The target is a NucA/NucB deoxyribonuclease domain-containing protein from Streptomyces.

Target sequence: MFVVDGSRTPKIAINDKSAIDAGHPFLLTAMRNSKDGYLNRELAGCGKSVWNGPQSCDEYPFASTFEGGIGAQTMGVPVAEQRTQFRDLGKFMSTNRMKRGDQFLVAVTNVRREHGIYIAG

Starting minibinder: MDKIFFISKVSAVRLAFDNGKISPKEILKALNVLRKSFKKFVKENGGKVPGADEIFKQIKDLKKEVKKEKKKEKKKQ

Predicted complex (target, then binder):
Amino acid sequence: MFVVDGSRTPKIAINDKSAIDAGHPFLLTAMRNSKDGYLNRELAGCGKSVWNGPQSCDEYPFASTFEGGIGAQTMGVPVAEQRTQFRDLGKFMSTNRMKRGDQFLVAVTNVRREHGIYIAG
Amino acid sequence: MDKIFFISKVSAVRLAFDNGKISPKEILKALNVLRKSFKKFVKENGGKVPGADEIFKQIKDLKKEVKKEKKKEKKKQ
């Protein structure tokens, strides 16, 4: 299970939690290919802005999964959160020796919804 | 990257077009992105991608359908 922690990456956790609540899948399939990830980013509408500027385009489902790409929910997030997410997800996949086609669950922690507003932390 | 990945993404764009949640303009943009990426993939493999013509044809045919739907939306306005 890959855990997105709202105390580590609050804006990403908000995007992920709200996407799952809206019906996006939380059982995802690893691609294990960076070129496929770039294509997913373009298809989602994020383009080349991941590391450019103070904000980055975040996607759920993740660009590194078969479920990513067109139709993904996107949100502008601090680039520092995106760096943390990139490292956390990469470490998760390596630690679990994930291969192309392996599935994993996503859980979001430290995010709550109050009166229609998502709060991380 | 492989041919099966491209087949799956063309199918995903078809589904996104059919469900109507994404505008024809954005669908055309996605198809152009896929065509460019697949053309590069074929070139990097020295043109040795069996069934490449079928994938290019699927993209072309879907683009034609989307352009037809875009014209119908303009007539309704």

All structures and binding outcomes here come from prediction, not measurement.

Is there any binding penalty from the binder substitutions M1->L + F5->R + V33->N?

Result: Yes, a large predicted penalty. In the starting design, M1 lies against target K35, D36 and L39, F5 against target M31, D36, L39 and F66, and V33 against target E42 and L43. The variant has no reliable docking position, perhaps because polar side chains replace hydrophobic ones at 5 and 33.

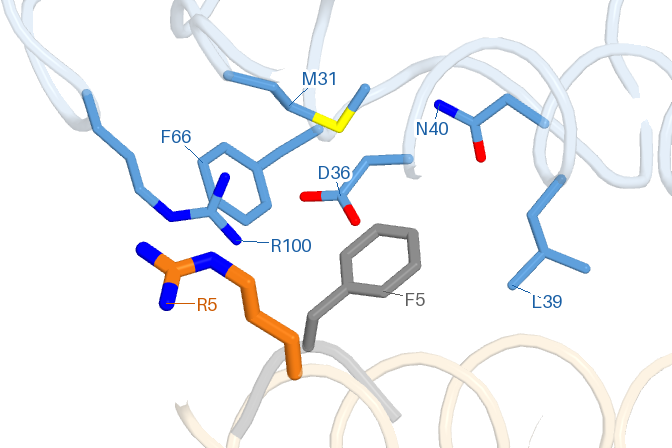
F5->R overlaid on the earlier pose, with the old side chain gray, the new one orange, and target residues including M31, L39 and F66 blue. These views use one predicted model apiece and draw its polar contacts as dashes; the description keeps to bonds found in a majority of the models.

What is the effect of D2->N + F5->Y + K9->L on binding?

Result: Strongly negative, by prediction. The substitutions remove D2's salt bridge with target R100 and the K9 amine, which hydrogen-bonds to target N40 and the backbone of F66 and G68. No convincing complex forms, so blame cannot be assigned.

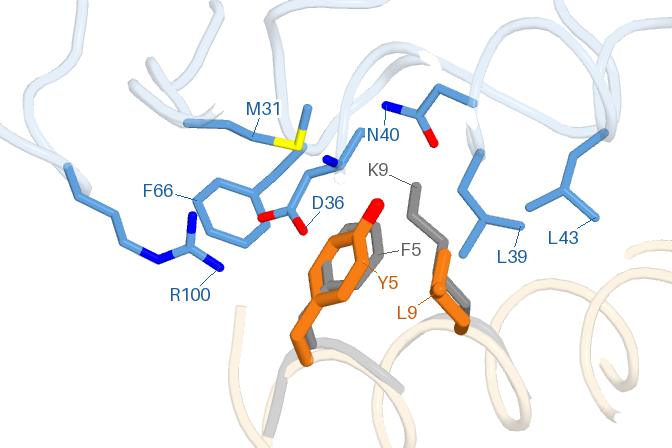
F5->Y + K9->L overlaid on the earlier pose, near target L39, N40, L43 and F66.

How does V13->G + S37->A compare with the running best, still the starting design?

Result: It is predicted to outperform it and becomes the running best. In helix 2, A37 rests on target L39, which serine only grazed. In helix 1, G13 gives up most contact with target I70, while binder A30 gains it. Binder I22 shifts from target I70 to G71, and binder K21 hydrogen-bonds to the backbone of target A22. Smaller side chains may let the helices settle more snugly.

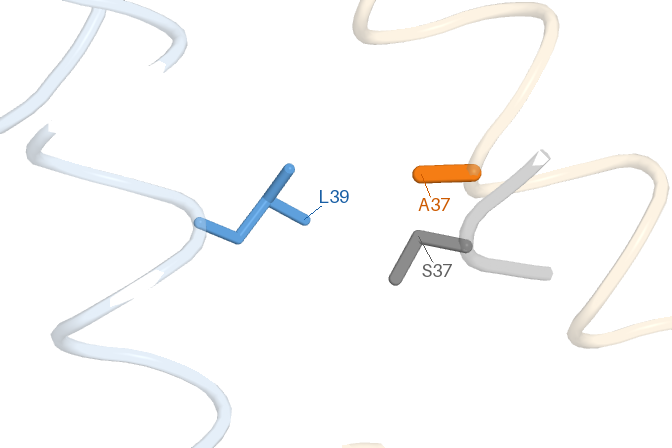
S37->A beside target L39.

Could K9->E + A30->S give the binder a tighter hold?

Result: No, the modelled hold is looser. S30 adds a hydrogen bond to the backbone of target L43, but E9 trades lysine's bonds to target N40, F66 and G68 for the backbone of I70. A negative charge may sit poorly among this loop's carbonyls.

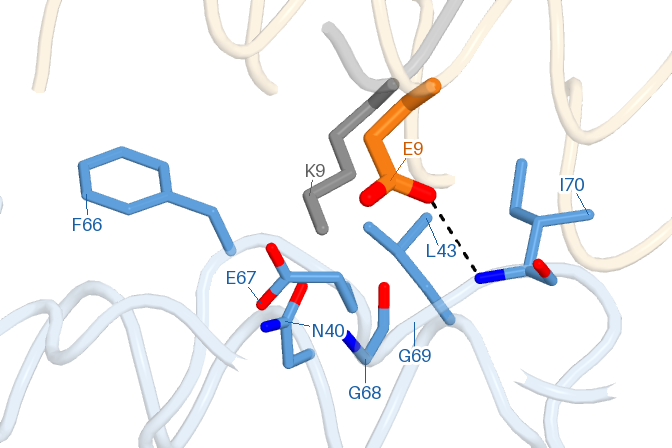
K9->E beside target N40, L43 and the loop from F66 to I70.

Is A16->I + L31->I + L34->F tolerated without loss of affinity?

Result: No, predicted affinity falls sharply. Binder A16 and L31 sit at the edge of target I70, and binder L34 leans on target L43. Extra bulk at 16 or 34 might crowd the interface, but the variant's placement is too uncertain to tell.

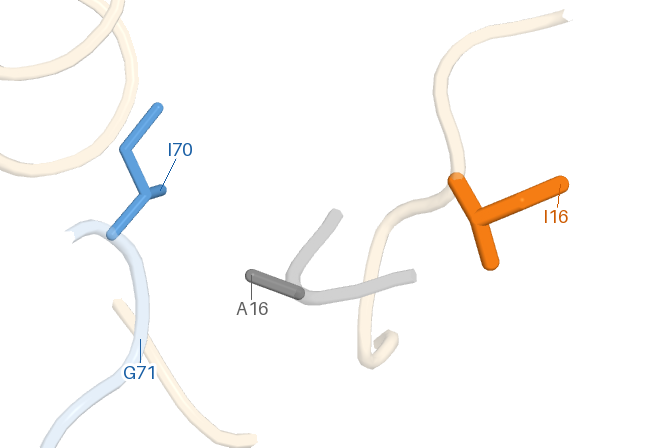
A16->I overlaid on the earlier pose, near target I70 and G71.

Does F5->W + K21->V carry a binding penalty?

Result: Yes, a penalty is predicted, and the binding mode becomes unclear. Tryptophan may be too large for F5's place among target M31, D36, L39 and N40. Valine's side chain also cannot reproduce the hydrogen bond from loop residue K21 to target A22.

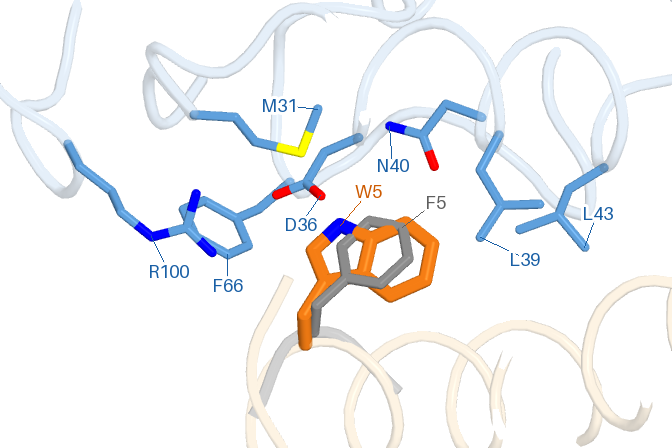
F5->W among target M31, D36, L39, N40 and F66.

What does F5->K + K9->F + V33->N do to binding?

Result: The computed effect is strongly negative, with no dependable pose. Charge replaces the ring lying on target M31 and L39, a ring replaces the hydrogen-bonding lysine, and an amide replaces the valine on target L43. Each could be a chemical mismatch.

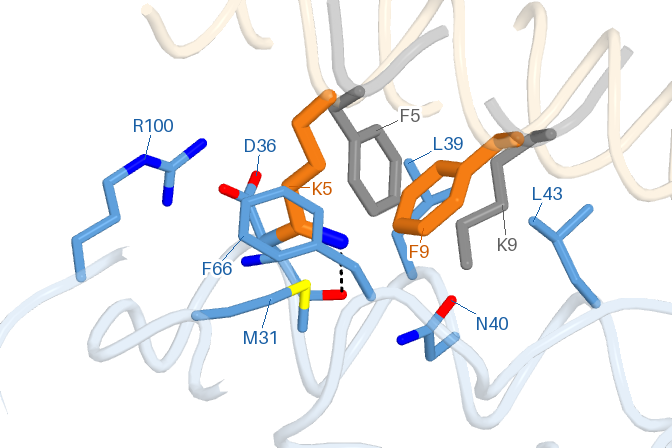
F5->K + K9->F near target M31, L39, N40, L43 and F66.

How does K21->M + A30->T + L31->K fare against the running best?

Result: It is predicted to underperform by a wide margin. Methionine lacks the amine that bonds to target A22, and branched threonine may fit badly where A30 meets target I70. Binder L31 has little contact to lose. Without a trustworthy complex, these remain guesses.

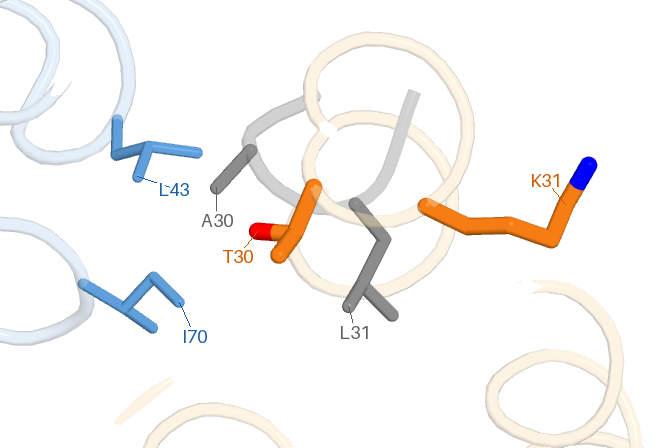
A30->T + L31->K near target L43 and I70.

Could S8->R + K9->Q tighten the binder's grip?

Result: Yes, a tighter grip is predicted, and both substitutions are carried forward. Q9 gives up hydrogen bonds to target N40 and F66, but bonds to the backbone of target G68 and I70 while lying against L43 and I70. A neutral amide, able to donate and accept, plausibly suits this exposed backbone. Binder F5 trades target D36 for L43. R8 only skims target F66 and E67, though its contribution is not isolated.

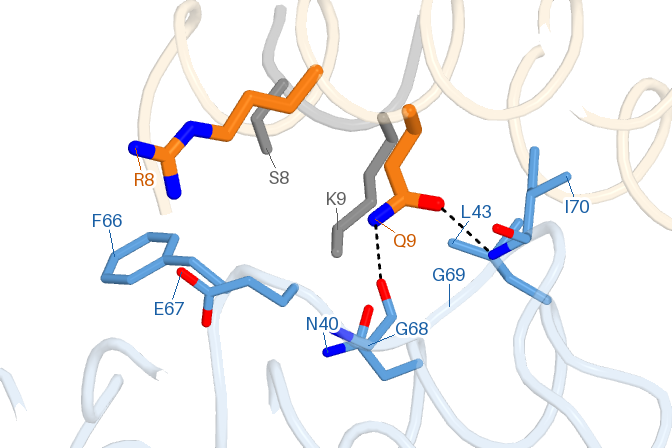
S8->R + K9->Q beside target N40, L43 and the loop from F66 to I70.

Can the binder take M1->A + R8->A without losing affinity?

Result: No, computed affinity drops. A1 keeps the backbone hydrogen bond to target D36 but loses methionine's packing against target D36 and L39, and A8 has no lasting contact. A regained salt bridge between binder D2 and target R100 apparently does not compensate.

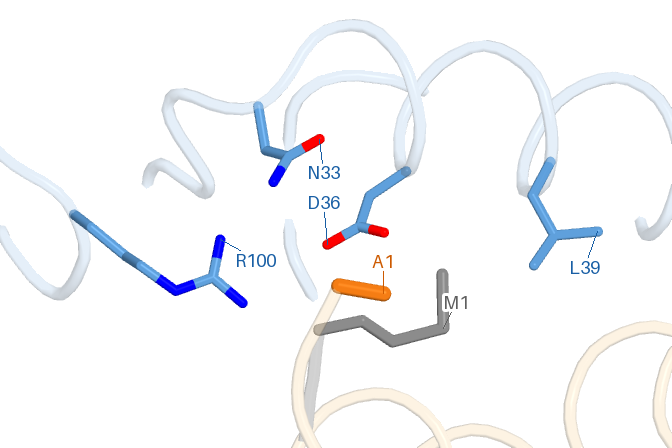
M1->A near target N33, D36, L39 and R100.

Is there a binding cost to Q9->T + G13->Y?

Result: Yes, a heavy predicted cost, and the binder finds no clear seat. Threonine may be too short to reach the backbone of target G68 and I70, while tyrosine may need more room beside target I70 than glycine leaves.

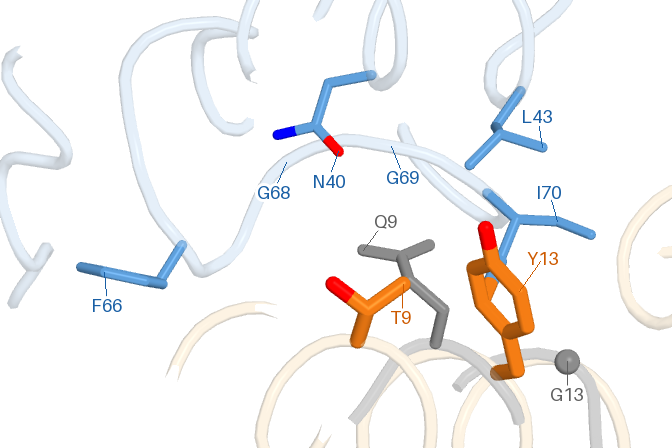
Q9->T + G13->Y near target L43, G68, G69 and I70.

What effect does D2->Y + Q9->Y + A30->F have on binding?

Result: A strongly negative one is predicted. D2 only brushes target R100, whereas Q9 and A30 both sit against target I70. Rings there could crowd the loop and disrupt its hydrogen bonds to the binder, although no reliable structure confirms this.

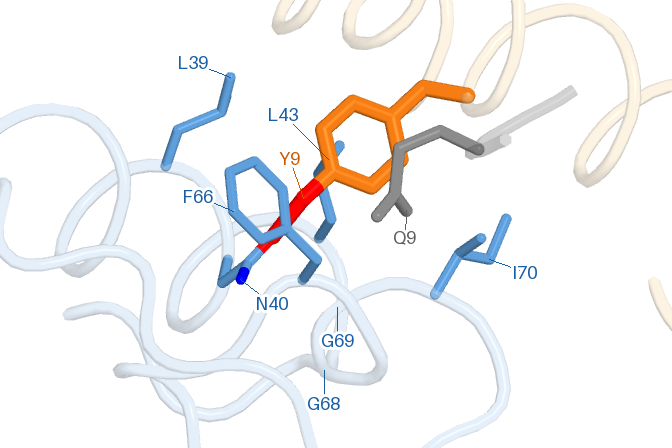
Q9->Y near target N40, L43, G68 and I70.

How does M1->G + D2->E + L31->D stand against the running best?

Result: It is expected to underperform. E2 forms a salt bridge with target R100, but G1 keeps only the backbone bond to target D36, and D31 loses a faint contact with target I70. As with alanine, lost packing at position 1 may outweigh an exposed charge pair.

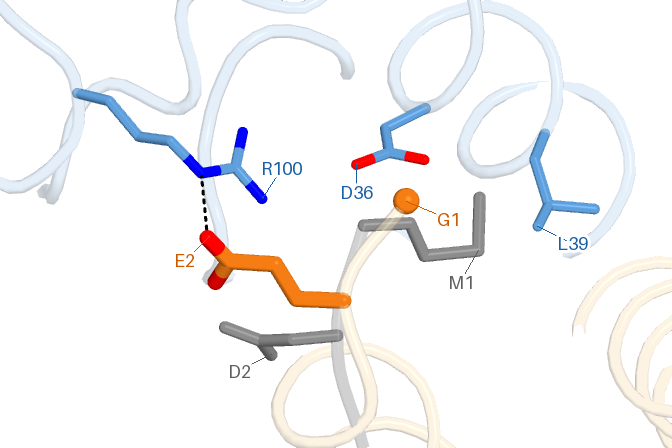
M1->G + D2->E near target D36, L39 and R100.

Could F5->I + G13->Y strengthen the hold on the target?

Result: No, the predicted hold is far looser, with no settled binding position. Isoleucine may not cover target M31, L39, N40 and L43 as the flat ring does. G13->Y also appears in an earlier large loss, but never alone.

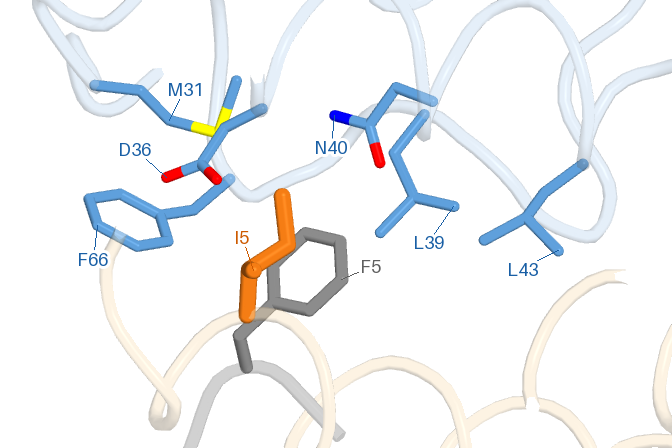
F5->I among target M31, L39, N40 and L43.

Is M1->L + F5->Y + A30->S tolerated with affinity intact?

Result: Yes, predicted affinity even improves, making this the running best. Y5 stays against target M31 and L39 and adds a hydrogen bond to target N40. S30 keeps contact with target I70 and bonds to the backbone of target L43. L1 retains only packing on target D36, and binder Q9 packs less against target I70. Each substitution appears earlier in a losing variant, suggesting that its companions or the surrounding sequence caused that loss.

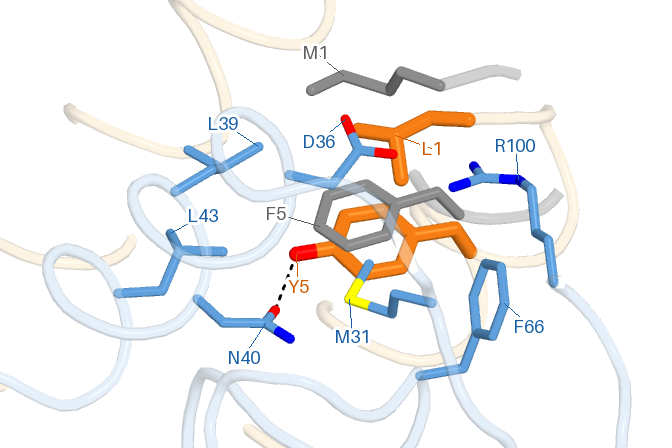
M1->L + F5->Y near target M31, D36, L39 and N40.

Does Y5->L + E26->Q + S30->F bring a binding penalty?

Result: Yes, a large one is predicted. L5 touches target D36 and F66 instead of M31, L39 and N40. F30 spreads over target L43, A44, G45 and I70 but loses serine's hydrogen bond, and position 26 stays out of contact. New salt bridges, binder D2 to target R100 and binder E44 to target K35, do not rescue the variant, perhaps because the central fit has shifted.

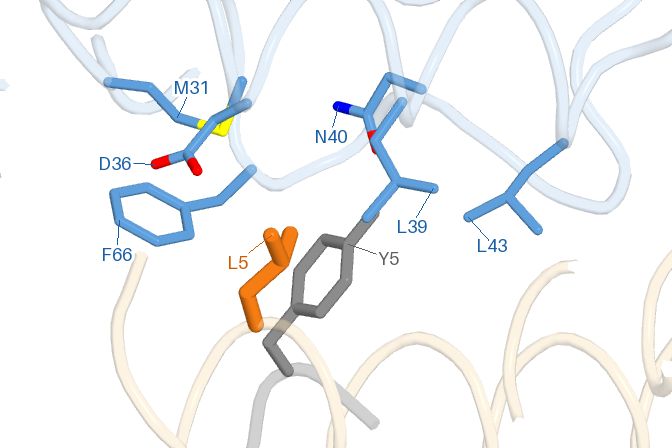
Y5->L among target M31, D36, L39, N40 and F66.

What is the effect of P24->A + K74->E + K76->R on binding?

Result: Positive, as predicted binding improves, and the substitutions are kept. Position 24 in helix 2 and positions 74 and 76 in helix 3 make no lasting target contact before or after, so contacts do not explain the gain.

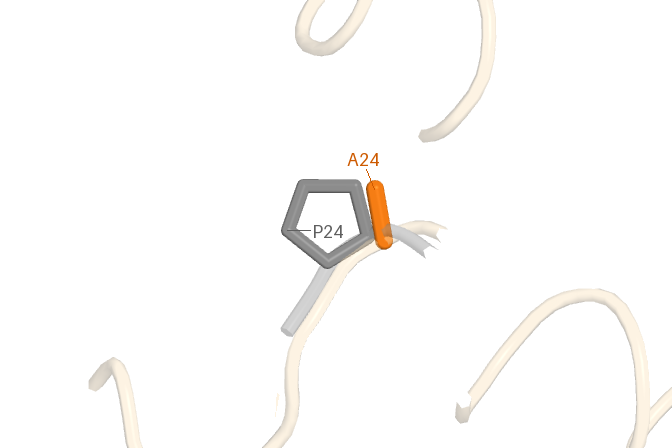
P24->A, with no target residue near enough to draw.

This variant is the overall best, predicted to bind far better than the starting design: LDKIYFIRQVSAGRLAFDNGKISAKEILKSLNVLRKAFKKFVKENGGKVPGADEIFKQIKDLKKEVKKEKKKEEKRQ

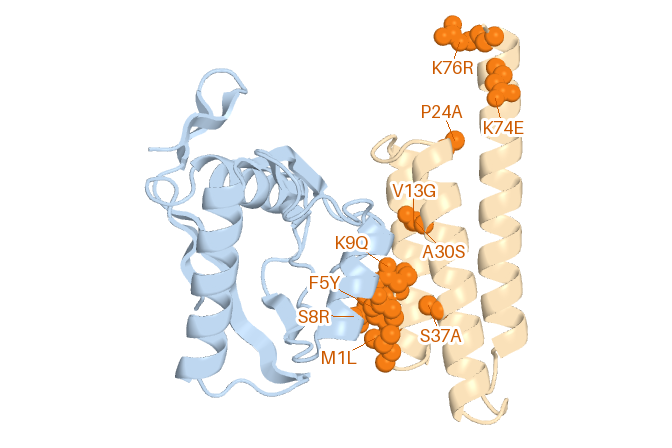
The final complex, with the target pale blue, the binder pale orange, and side chains that differ from the start as orange spheres.

What does this target want from a binder?

The predictions favor hydrophobic contact with target M31, L39, L43 and I70, supported by neutral hydrogen bonds. At binder position 5 they favor phenylalanine or tyrosine, the latter also bonding to target N40. At 9 they favor glutamine, which reaches the backbone of target G68 and I70. Position 1 does best with a substantial hydrophobic side chain such as leucine or methionine, while binder V33 and L34 cover target L43. Close approaches appear to suit small residues: glycine at 13, serine or alanine at 30, and alanine at 37.

The predictions disfavor variants with charged, aliphatic or oversized residues at 5; acidic, short or hydrophobic residues at 9; added bulk at 13, 16 or 30; asparagine at 33; or a truncated side chain at 1. Salt bridges to target R100 do not make up for lost packing. Because every variant combines substitutions, these preferences for single positions remain inferences.